The target was a BrnT family toxin from Deinococci.

Target sequence: MAFDWDDANSEHVARHGVEPEEAEAAATDPDRVAAPAYRAKNGERRQAVTGKTEAGRILTVVLTRRGGLFRVVTAREANVSERRAYRR

Starting nanobody, numbered sequentially along the chain: QVQLQESGGGLVQPGGSLRLSCAASGFTISSYIMYWVRQAPEKGLEWVSTILRRSGKGYYKDSVKGRFTVSRDNAKNTLYLQMNSLKPEDAAQYYCAKQNPGAYSEEERFASRGQGTQVTVSS

Modelled complex:
């Protein structure tokens, strides 16, 4: 799976305390839990995925597709409900 | 025991420069994402900068891009913020903060911080 990173989305995840590599790891976790896809206000189709990093952090990563690549829109620590869903 | 001690603040004229230091103990700064945040009187904490642990790449709030540079010296276990072209709106108490795993609110994210160092910008 290939990801589209630029300064804008790298800055956004960094502000949330997430390394790009951690967002990729959570998004590609075989045990990840995906929420139903939705459309953002700009019409972009997005999907939140909750997964685990190599170090055991549980992150929620919002993805979209761009030109055959996945783009991380945001990534953050999973909340209580998302962690519970992941552990099931 | 995790401790953070900020220093290097002071009084400067608009356009001046300061270099803030953040001495860390009880943990290795290169093992965590580190932040600079600031708080002006009667305002909430404001994110200023992030430095990533692996790459050491710095990211900045839009209003400080090109003027501020975050860096670290791993041998001294110390984080720095070089502040150039200071403006009156940059005046605040500045804190360094250690990544707080499991935190999903901005207040929780920046909870592990020192006492801060005051930056005053006056004409």
């Amino acid at each position: 799976m290939a990801f589209d990173w630029d300064d804008a989305n790298s800055e956004h995840v960094a502000r949330h305390g997430v390394e790009p590599e951690e967002a990729e790891a959570a998004a590609t976790d075989p045990d990840r839990v995906a929420a139903p896809a939705y459309r953002a206000k700009n019409g972009e189709r997005r999907q939140a995925v909750t997964g685990k990093t190599e170090a055991g952090r549980i992150l929620t990563v919002v993805l979209t597709r761009r030109g055959g690549l996945f783009r991380v829109v945001t990534a953050r620590e999973a909340n209580v409900s998302e962690r519970r869903a992941y552990r099931r | 025991q995790v401790q953070l001690q900020e220093s290097g603040g002071g009084l400067v004229q608009p356009g001046g420069s300061l270099r803030l230091s953040c001495a860390a103990s009880g943990f290795t700064i290169s093992s965590y994402i580190m932040y600079w945040v600031r708080q002006a009187p009667e305002k909430g904490l404001e994110w200023v900068s992030t430095i990533l642990r692996r790459s050491g790449k710095g990211y900045y709030k839009d209003s400080v891009k090109g003027r501020f540079t975050v860096s670290r010296d791993n041998a001294k276990n110390t984080l720095y913020l070089q502040m150039n072209s200071l403006k009156p709106e940059d005046a605040a108490q500045y804190y360094c903060a250690k990544q707080n795993p499991g935190a999903y609110s901005e207040e929780e994210r920046f909870a592990s911080r020192g006492q801060g160092t005051q930056v005053t910008v006056s004409s």

Every structure and binding outcome described here was predicted by computation, not measured.

The first candidate made the changes A103S+R109L in the binder's CDR3 loop. A103 had only grazed target E77, whereas R109 had hydrogen-bonded to target H16 and rested against it. Predicted binding was weaker, so the starting design remained the parent sequence. The candidate could not be placed reliably on the target. Leucine's inability to form side-chain hydrogen bonds was one possible cause.

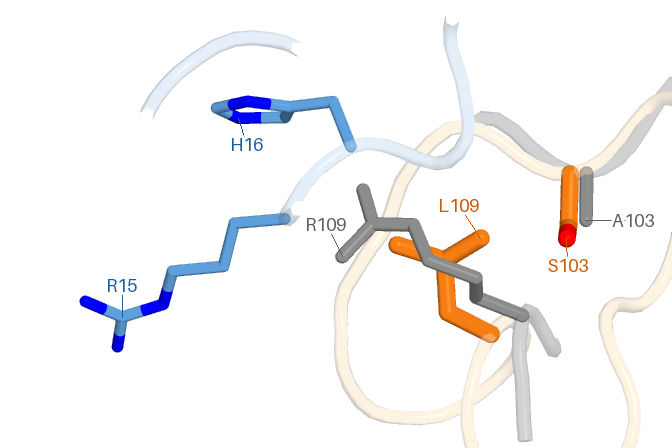
A103S+R109L near target R15 and H16, with old side chains gray, new ones orange and target residues blue. The close-ups each come from a single predicted structure, whose polar contacts are dashed; a bond that most other predictions lack is treated as absent in the text.

K57L+Y59W altered CDR2, where K57 had formed a salt bridge with target D7 and Y59 had lain against the target's helical S10, E11 and A14. The pair weakened predicted binding. No dependable arrangement of the complex emerged, so the lost charge and the bulkier ring both remained suspects.

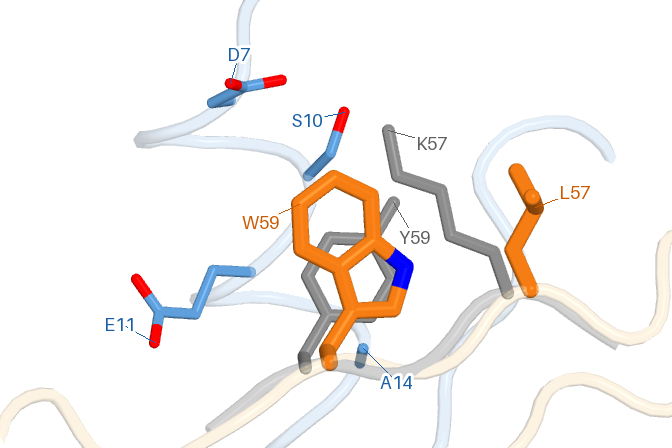
K57L+Y59W beside target D7, S10, E11 and A14.

L52N+R109L replaced a CDR2 leucine that had touched target A14 and E19, along with the arginine bonded to target H16. Binding was again predicted to be weaker. The binder's placement was uncertain, although polar asparagine may have been a poor substitute for leucine's nonpolar surface.

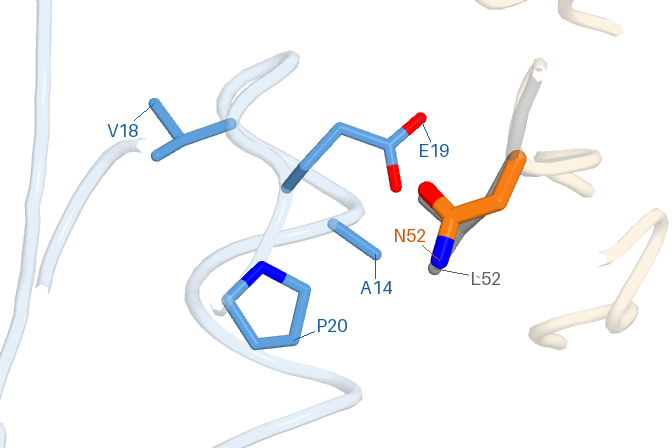
L52N superimposed on the parent's pose, with target A14, V18, E19 and P20.

L52V+R109F changed the same two residues, the partners of target A14, E19 and H16. This candidate had weaker predicted binding than the parent sequence, and its contacts could not be assigned with confidence. Valine has less reach than leucine, and phenylalanine lacks arginine's hydrogen-bond donors; either could have mattered.

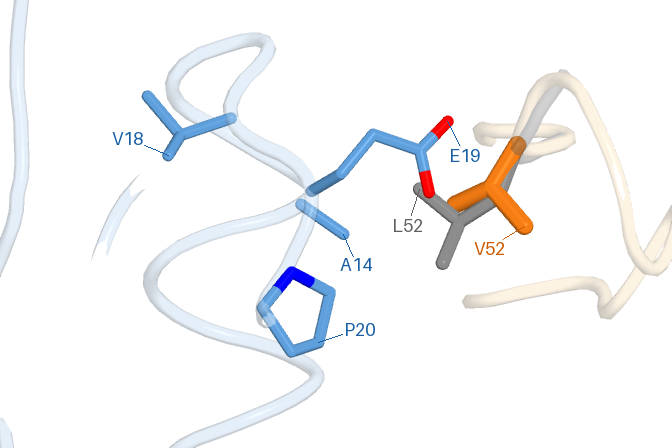
L52V overlaid on the parent's pose, with target A14, V18, E19 and P20.

In S31E+R109L, the arginine at target H16 was replaced together with a CDR1 serine that had made no consistent contact. Predicted binding weakened, and no trustworthy structure resulted. Because S31 had played so little part in the interface, the loss of R109 was the likelier cause, though the added negative charge could not be excluded.

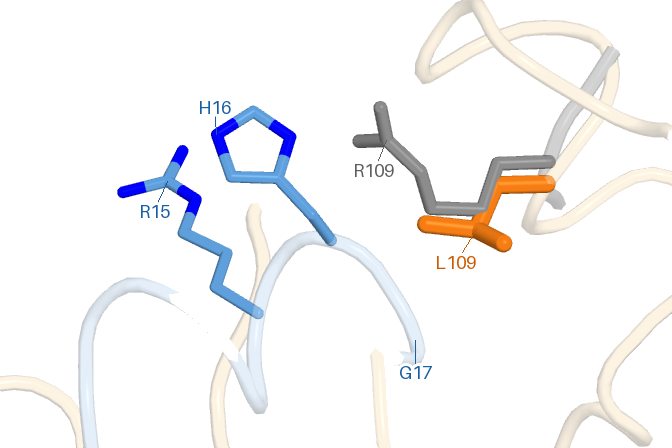
R109L near target R15, H16 and G17.

R54I+P101Y changed two lightly engaged residues: R54 in CDR2 had brushed target E19, and P101 in CDR3 had brushed target E77. Predicted binding became stronger, and this candidate became the parent sequence. I54 still hardly reached target E19, but Y101 now lay against R57 on a target strand. An aromatic ring offers arginine a broad, favorable surface, which may explain the gain, although neither change was tested alone.

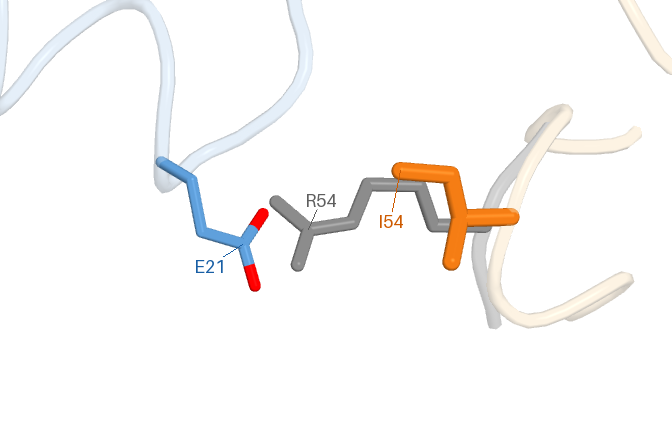
R54I beside target E21.

Next came I33L+T50I. In CDR1, I33 had covered the target loop at G17, V18 and E19, while T50 in CDR2 had touched target A14. Predicted binding was about the same, and the parent sequence was kept. L33 contacted target A14 and G17, I50 reached both A14 and R15, and binder Y35 gained a hydrogen bond to the A14 backbone. Better packing on the helix may have been offset by position 33 leaving V18 and E19.

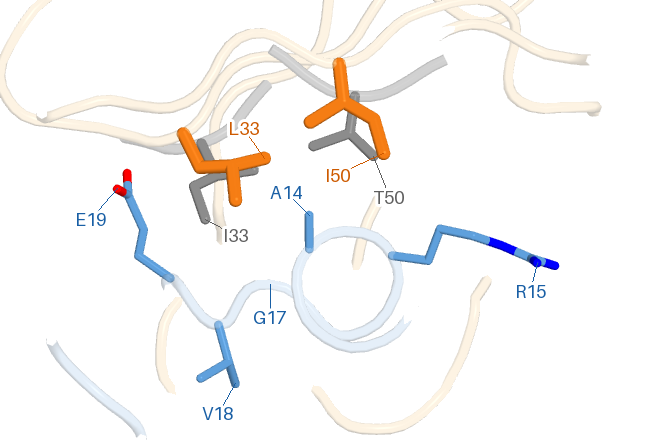
I33L+T50I with target A14, R15, G17, V18 and E19.

T50I+Q99N replaced the threonine beside target A14 and shortened a CDR3 glutamine that had hydrogen-bonded to the backbone of target G17. The result was much stronger predicted binding, and both changes joined the parent sequence. I50 spanned target A14 and R15, while N99 kept the G17 bond and also nestled against that residue. Binder Y35 and Y104 gained hydrogen bonds to the backbones of target A14 and A78, respectively. Binder Y59 traded contact with target A14 for D7, and binder D62 no longer sat near the similarly charged target E11. The shorter amide plausibly allowed a closer fit that complemented isoleucine's packing, but the credit belonged to the pair.

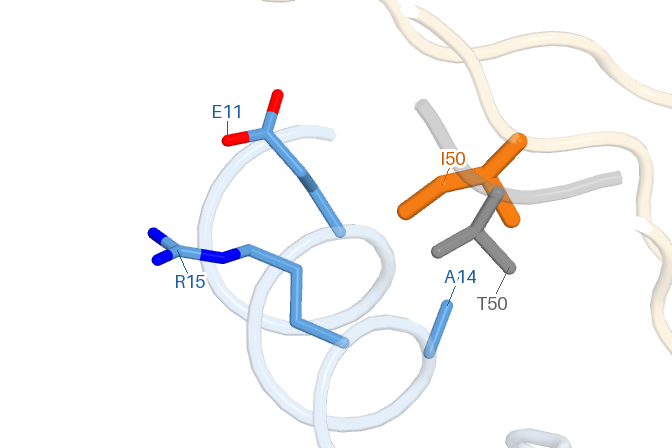
T50I with target E11, A14 and R15.

N99Q+G102Y restored glutamine opposite target G17 and replaced a CDR3 glycine whose backbone had hydrogen-bonded to target E77. Predicted binding was far weaker than for the new parent sequence. Q99 retained the G17 hydrogen bond without the close packing, Y102 only skimmed E77, and binder R109 lost its bond to the backbone of target H16. This was consistent with a preference for asparagine at 99, though tyrosine could also have disturbed the loop.

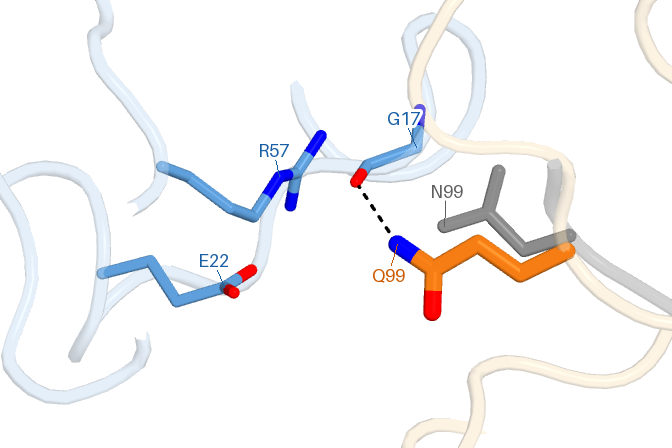
N99Q near target G17, E22 and R57.

Y35I+Y101R exchanged two tyrosines. Y35 in CDR1 had hydrogen-bonded to the target backbone at A14 and G17, and Y101 had leaned on target R57. This combination greatly weakened predicted binding. I35 made no lasting contact, R101 scarcely met target R57 and E77, and binder N99 lost its hold on G17. Isoleucine could not replace the hydroxyl, and arginine probably suited a positive neighbor poorly. A salt bridge gained between binder K65 and target E11 evidently did not compensate.

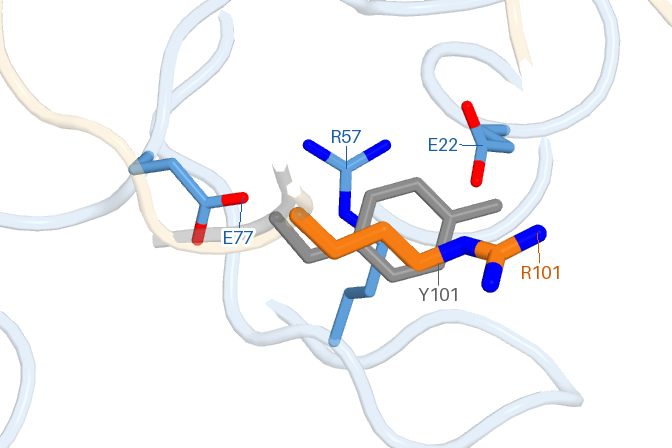
Y101R near target E22, R57 and E77.

I50M+K57R involved the isoleucine against target A14 and R15 and the lysine paired with target D7. There was little change in predicted binding, so the parent sequence stood. M50 touched target E11 as well as A14 and R15, and the binder's new R57 preserved the D7 salt bridge. Both changes conserved the local chemistry, nonpolar at 50 and positive at 57, which probably explained their tolerance.

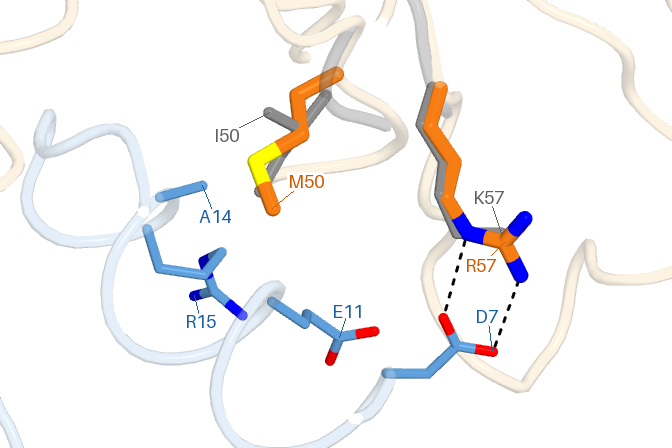
I50M+K57R with target D7, E11, A14 and R15.

I50T+R109L put threonine back opposite target A14 and R15. It also removed R109, which in this parent had hydrogen-bonded to the backbones of target R15 and H16 and rested on H16 and G17. Binding was predicted to be much weaker. T50 reached only A14, and L109 touched H16 without hydrogen bonding. Binder Y35 lost its A14 bond, and binder D62 again approached target E11. Both changes plausibly loosened the grip on the end of the target helix.

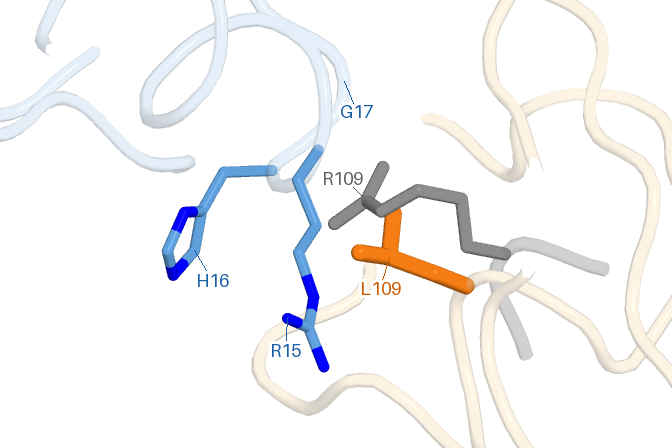
R109L beside target R15, H16 and G17.

Y59V+R109N shortened the tyrosine lying along target D7, S10 and E11 and the arginine holding target R15 through G17. Predicted binding weakened sharply. V59 retained only E11, and N109 only the backbone bond to R15. Binder Y35 and N99 also lost their bonds to G17, suggesting that the longer side chains had helped to position neighboring contacts.

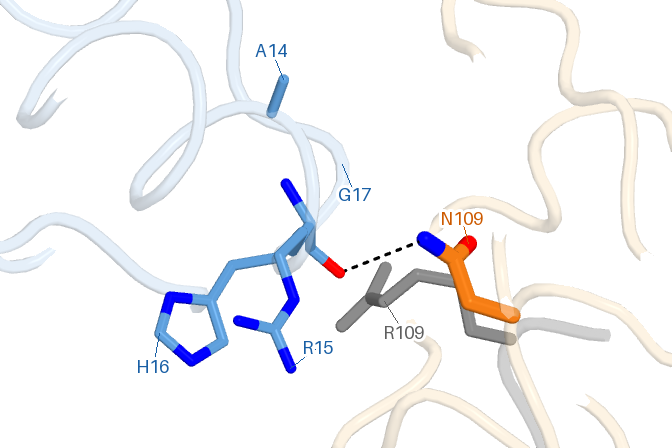
R109N with target A14, R15, H16 and G17.

In L52D+Y104F, the leucine had rested against target E19, while the CDR3 tyrosine had contacted target E77 and A78 and hydrogen-bonded to the A78 backbone. Much weaker predicted binding followed. D52 put a negative charge beside E19, and F104 made only glancing contact with target E77, A78, N79 and R83. Charge repulsion and the missing hydroxyl were both reasonable explanations, and this candidate could not separate them.

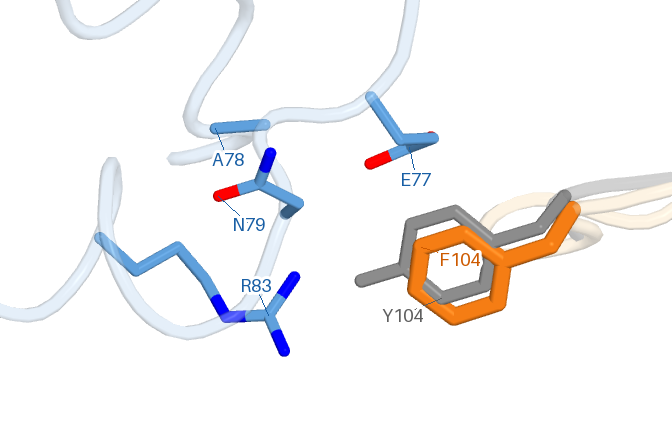
Y104F near target E77, A78, N79 and R83.

Y35Q+K57R changed the tyrosine bonded to the backbones of target A14 and G17, plus the lysine facing target D7. This candidate's predicted binding was far weaker. Binder R57 maintained the salt bridge, but Q35 found no stable partner, and binder N99 no longer sat against G17. Since K57R had been tolerated alongside I50M, Y35Q was the likelier cause. Glutamine can form hydrogen bonds, but apparently lacked tyrosine's reach and rigidity.

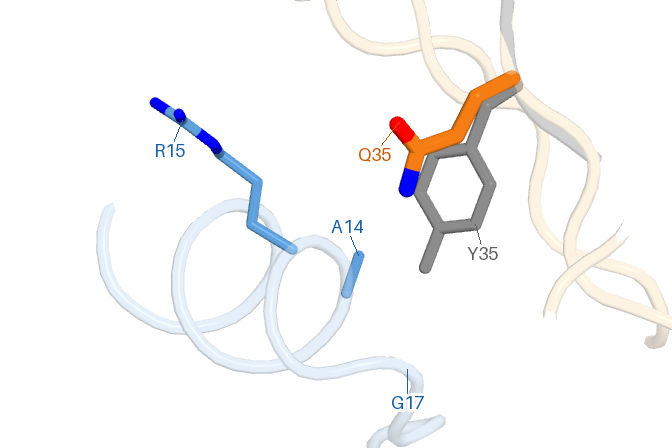
Y35Q with target A14, R15 and G17.

I50L+G102R altered the isoleucine on target A14 and R15 and the glycine whose backbone had bonded to target E77. Predicted binding stayed roughly level, and neither change was carried forward. L50 kept both helix contacts, while R102 had no persistent contact. Binder Y35 and R109 lost their bonds to target G17 and R15, respectively, although binder I33 and L52 gained contact with target A14 and P20. The contacts did not clearly explain why the losses cost so little.

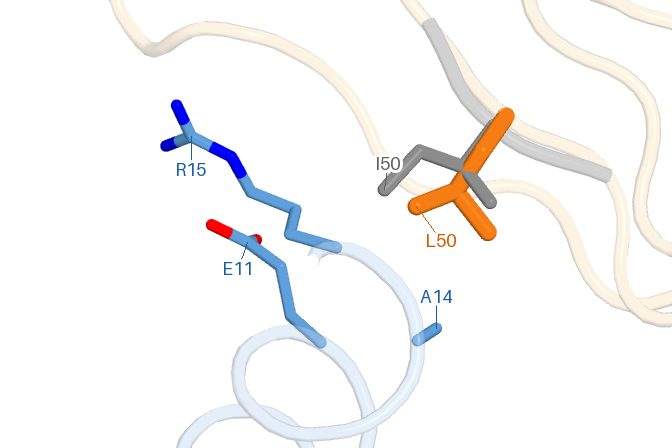
I50L beside target E11, A14 and R15.

Y59N+G102Y replaced the ring covering target D7, S10 and E11 and the glycine bonded to target E77. Predicted binding was much weaker, with no reliable placement of the binder. Each change echoed an earlier, much weaker candidate, so reduced helix coverage, an awkward tyrosine at 102, or both could have been responsible.

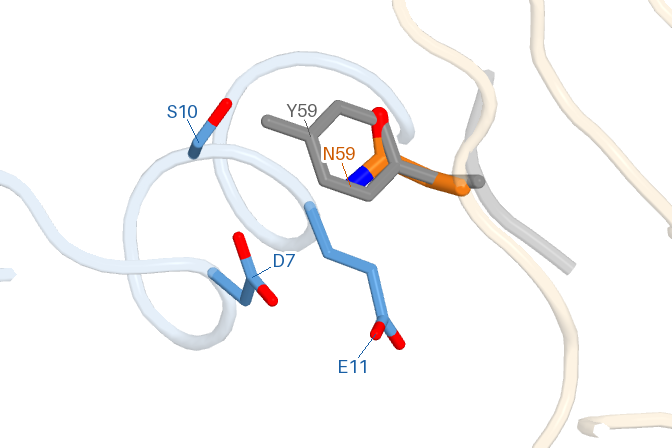
Y59N near target D7, S10 and E11.

The best design overall carried T50I+R54I+Q99N+P101Y. Its predicted binding was much stronger than that of the starting nanobody, and its interface was modelled with moderate confidence.

Final sequence: QVQLQESGGGLVQPGGSLRLSCAASGFTISSYIMYWVRQAPEKGLEWVSIILRISGKGYYKDSVKGRFTVSRDNAKNTLYLQMNSLKPEDAAQYYCAKNNYGAYSEEERFASRGQGTQVTVSS

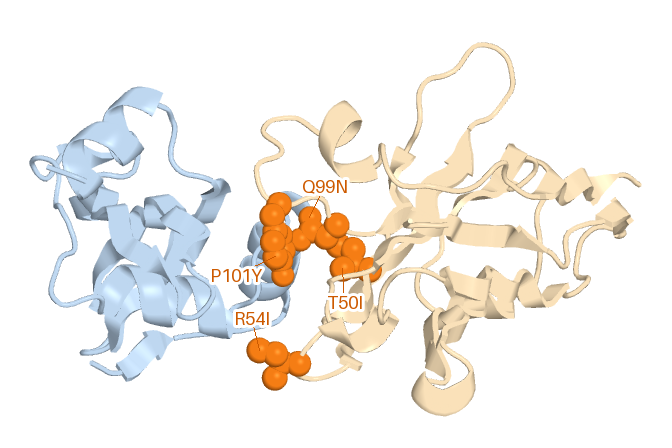
The final complex, with the target pale blue, the binder pale orange and side chains that differ from the start as orange spheres.

The predictions favored a binder that gripped the end of the target helix and the adjoining loop, from A14 to E19. Binder Y35, N99 and R109 supplied hydrogen bonds to the target backbone there, with nonpolar support from I33, W47, L52 and position 50, where isoleucine, methionine and leucine all appeared acceptable. Along the helix, the favored design placed Y59 over target D7, S10 and E11, a positive side chain at binder position 57 opposite D7, and E106 opposite target R15. Binder R53 paired with target E22, and I54 lay against target E21 in the final model. In CDR3, Y101 met target R57 and Y104 held target E77 and A78.

The predictions disfavored candidates that replaced the binder's Y35, Y59 or R109, shortened L52 or made it polar or acidic, put tyrosine at 102 or arginine at 101, or removed the charge at 57 or the hydroxyl at 104. Because every candidate carried two changes, these preferences remained inferences, best supported where the same pattern recurred with different partner changes.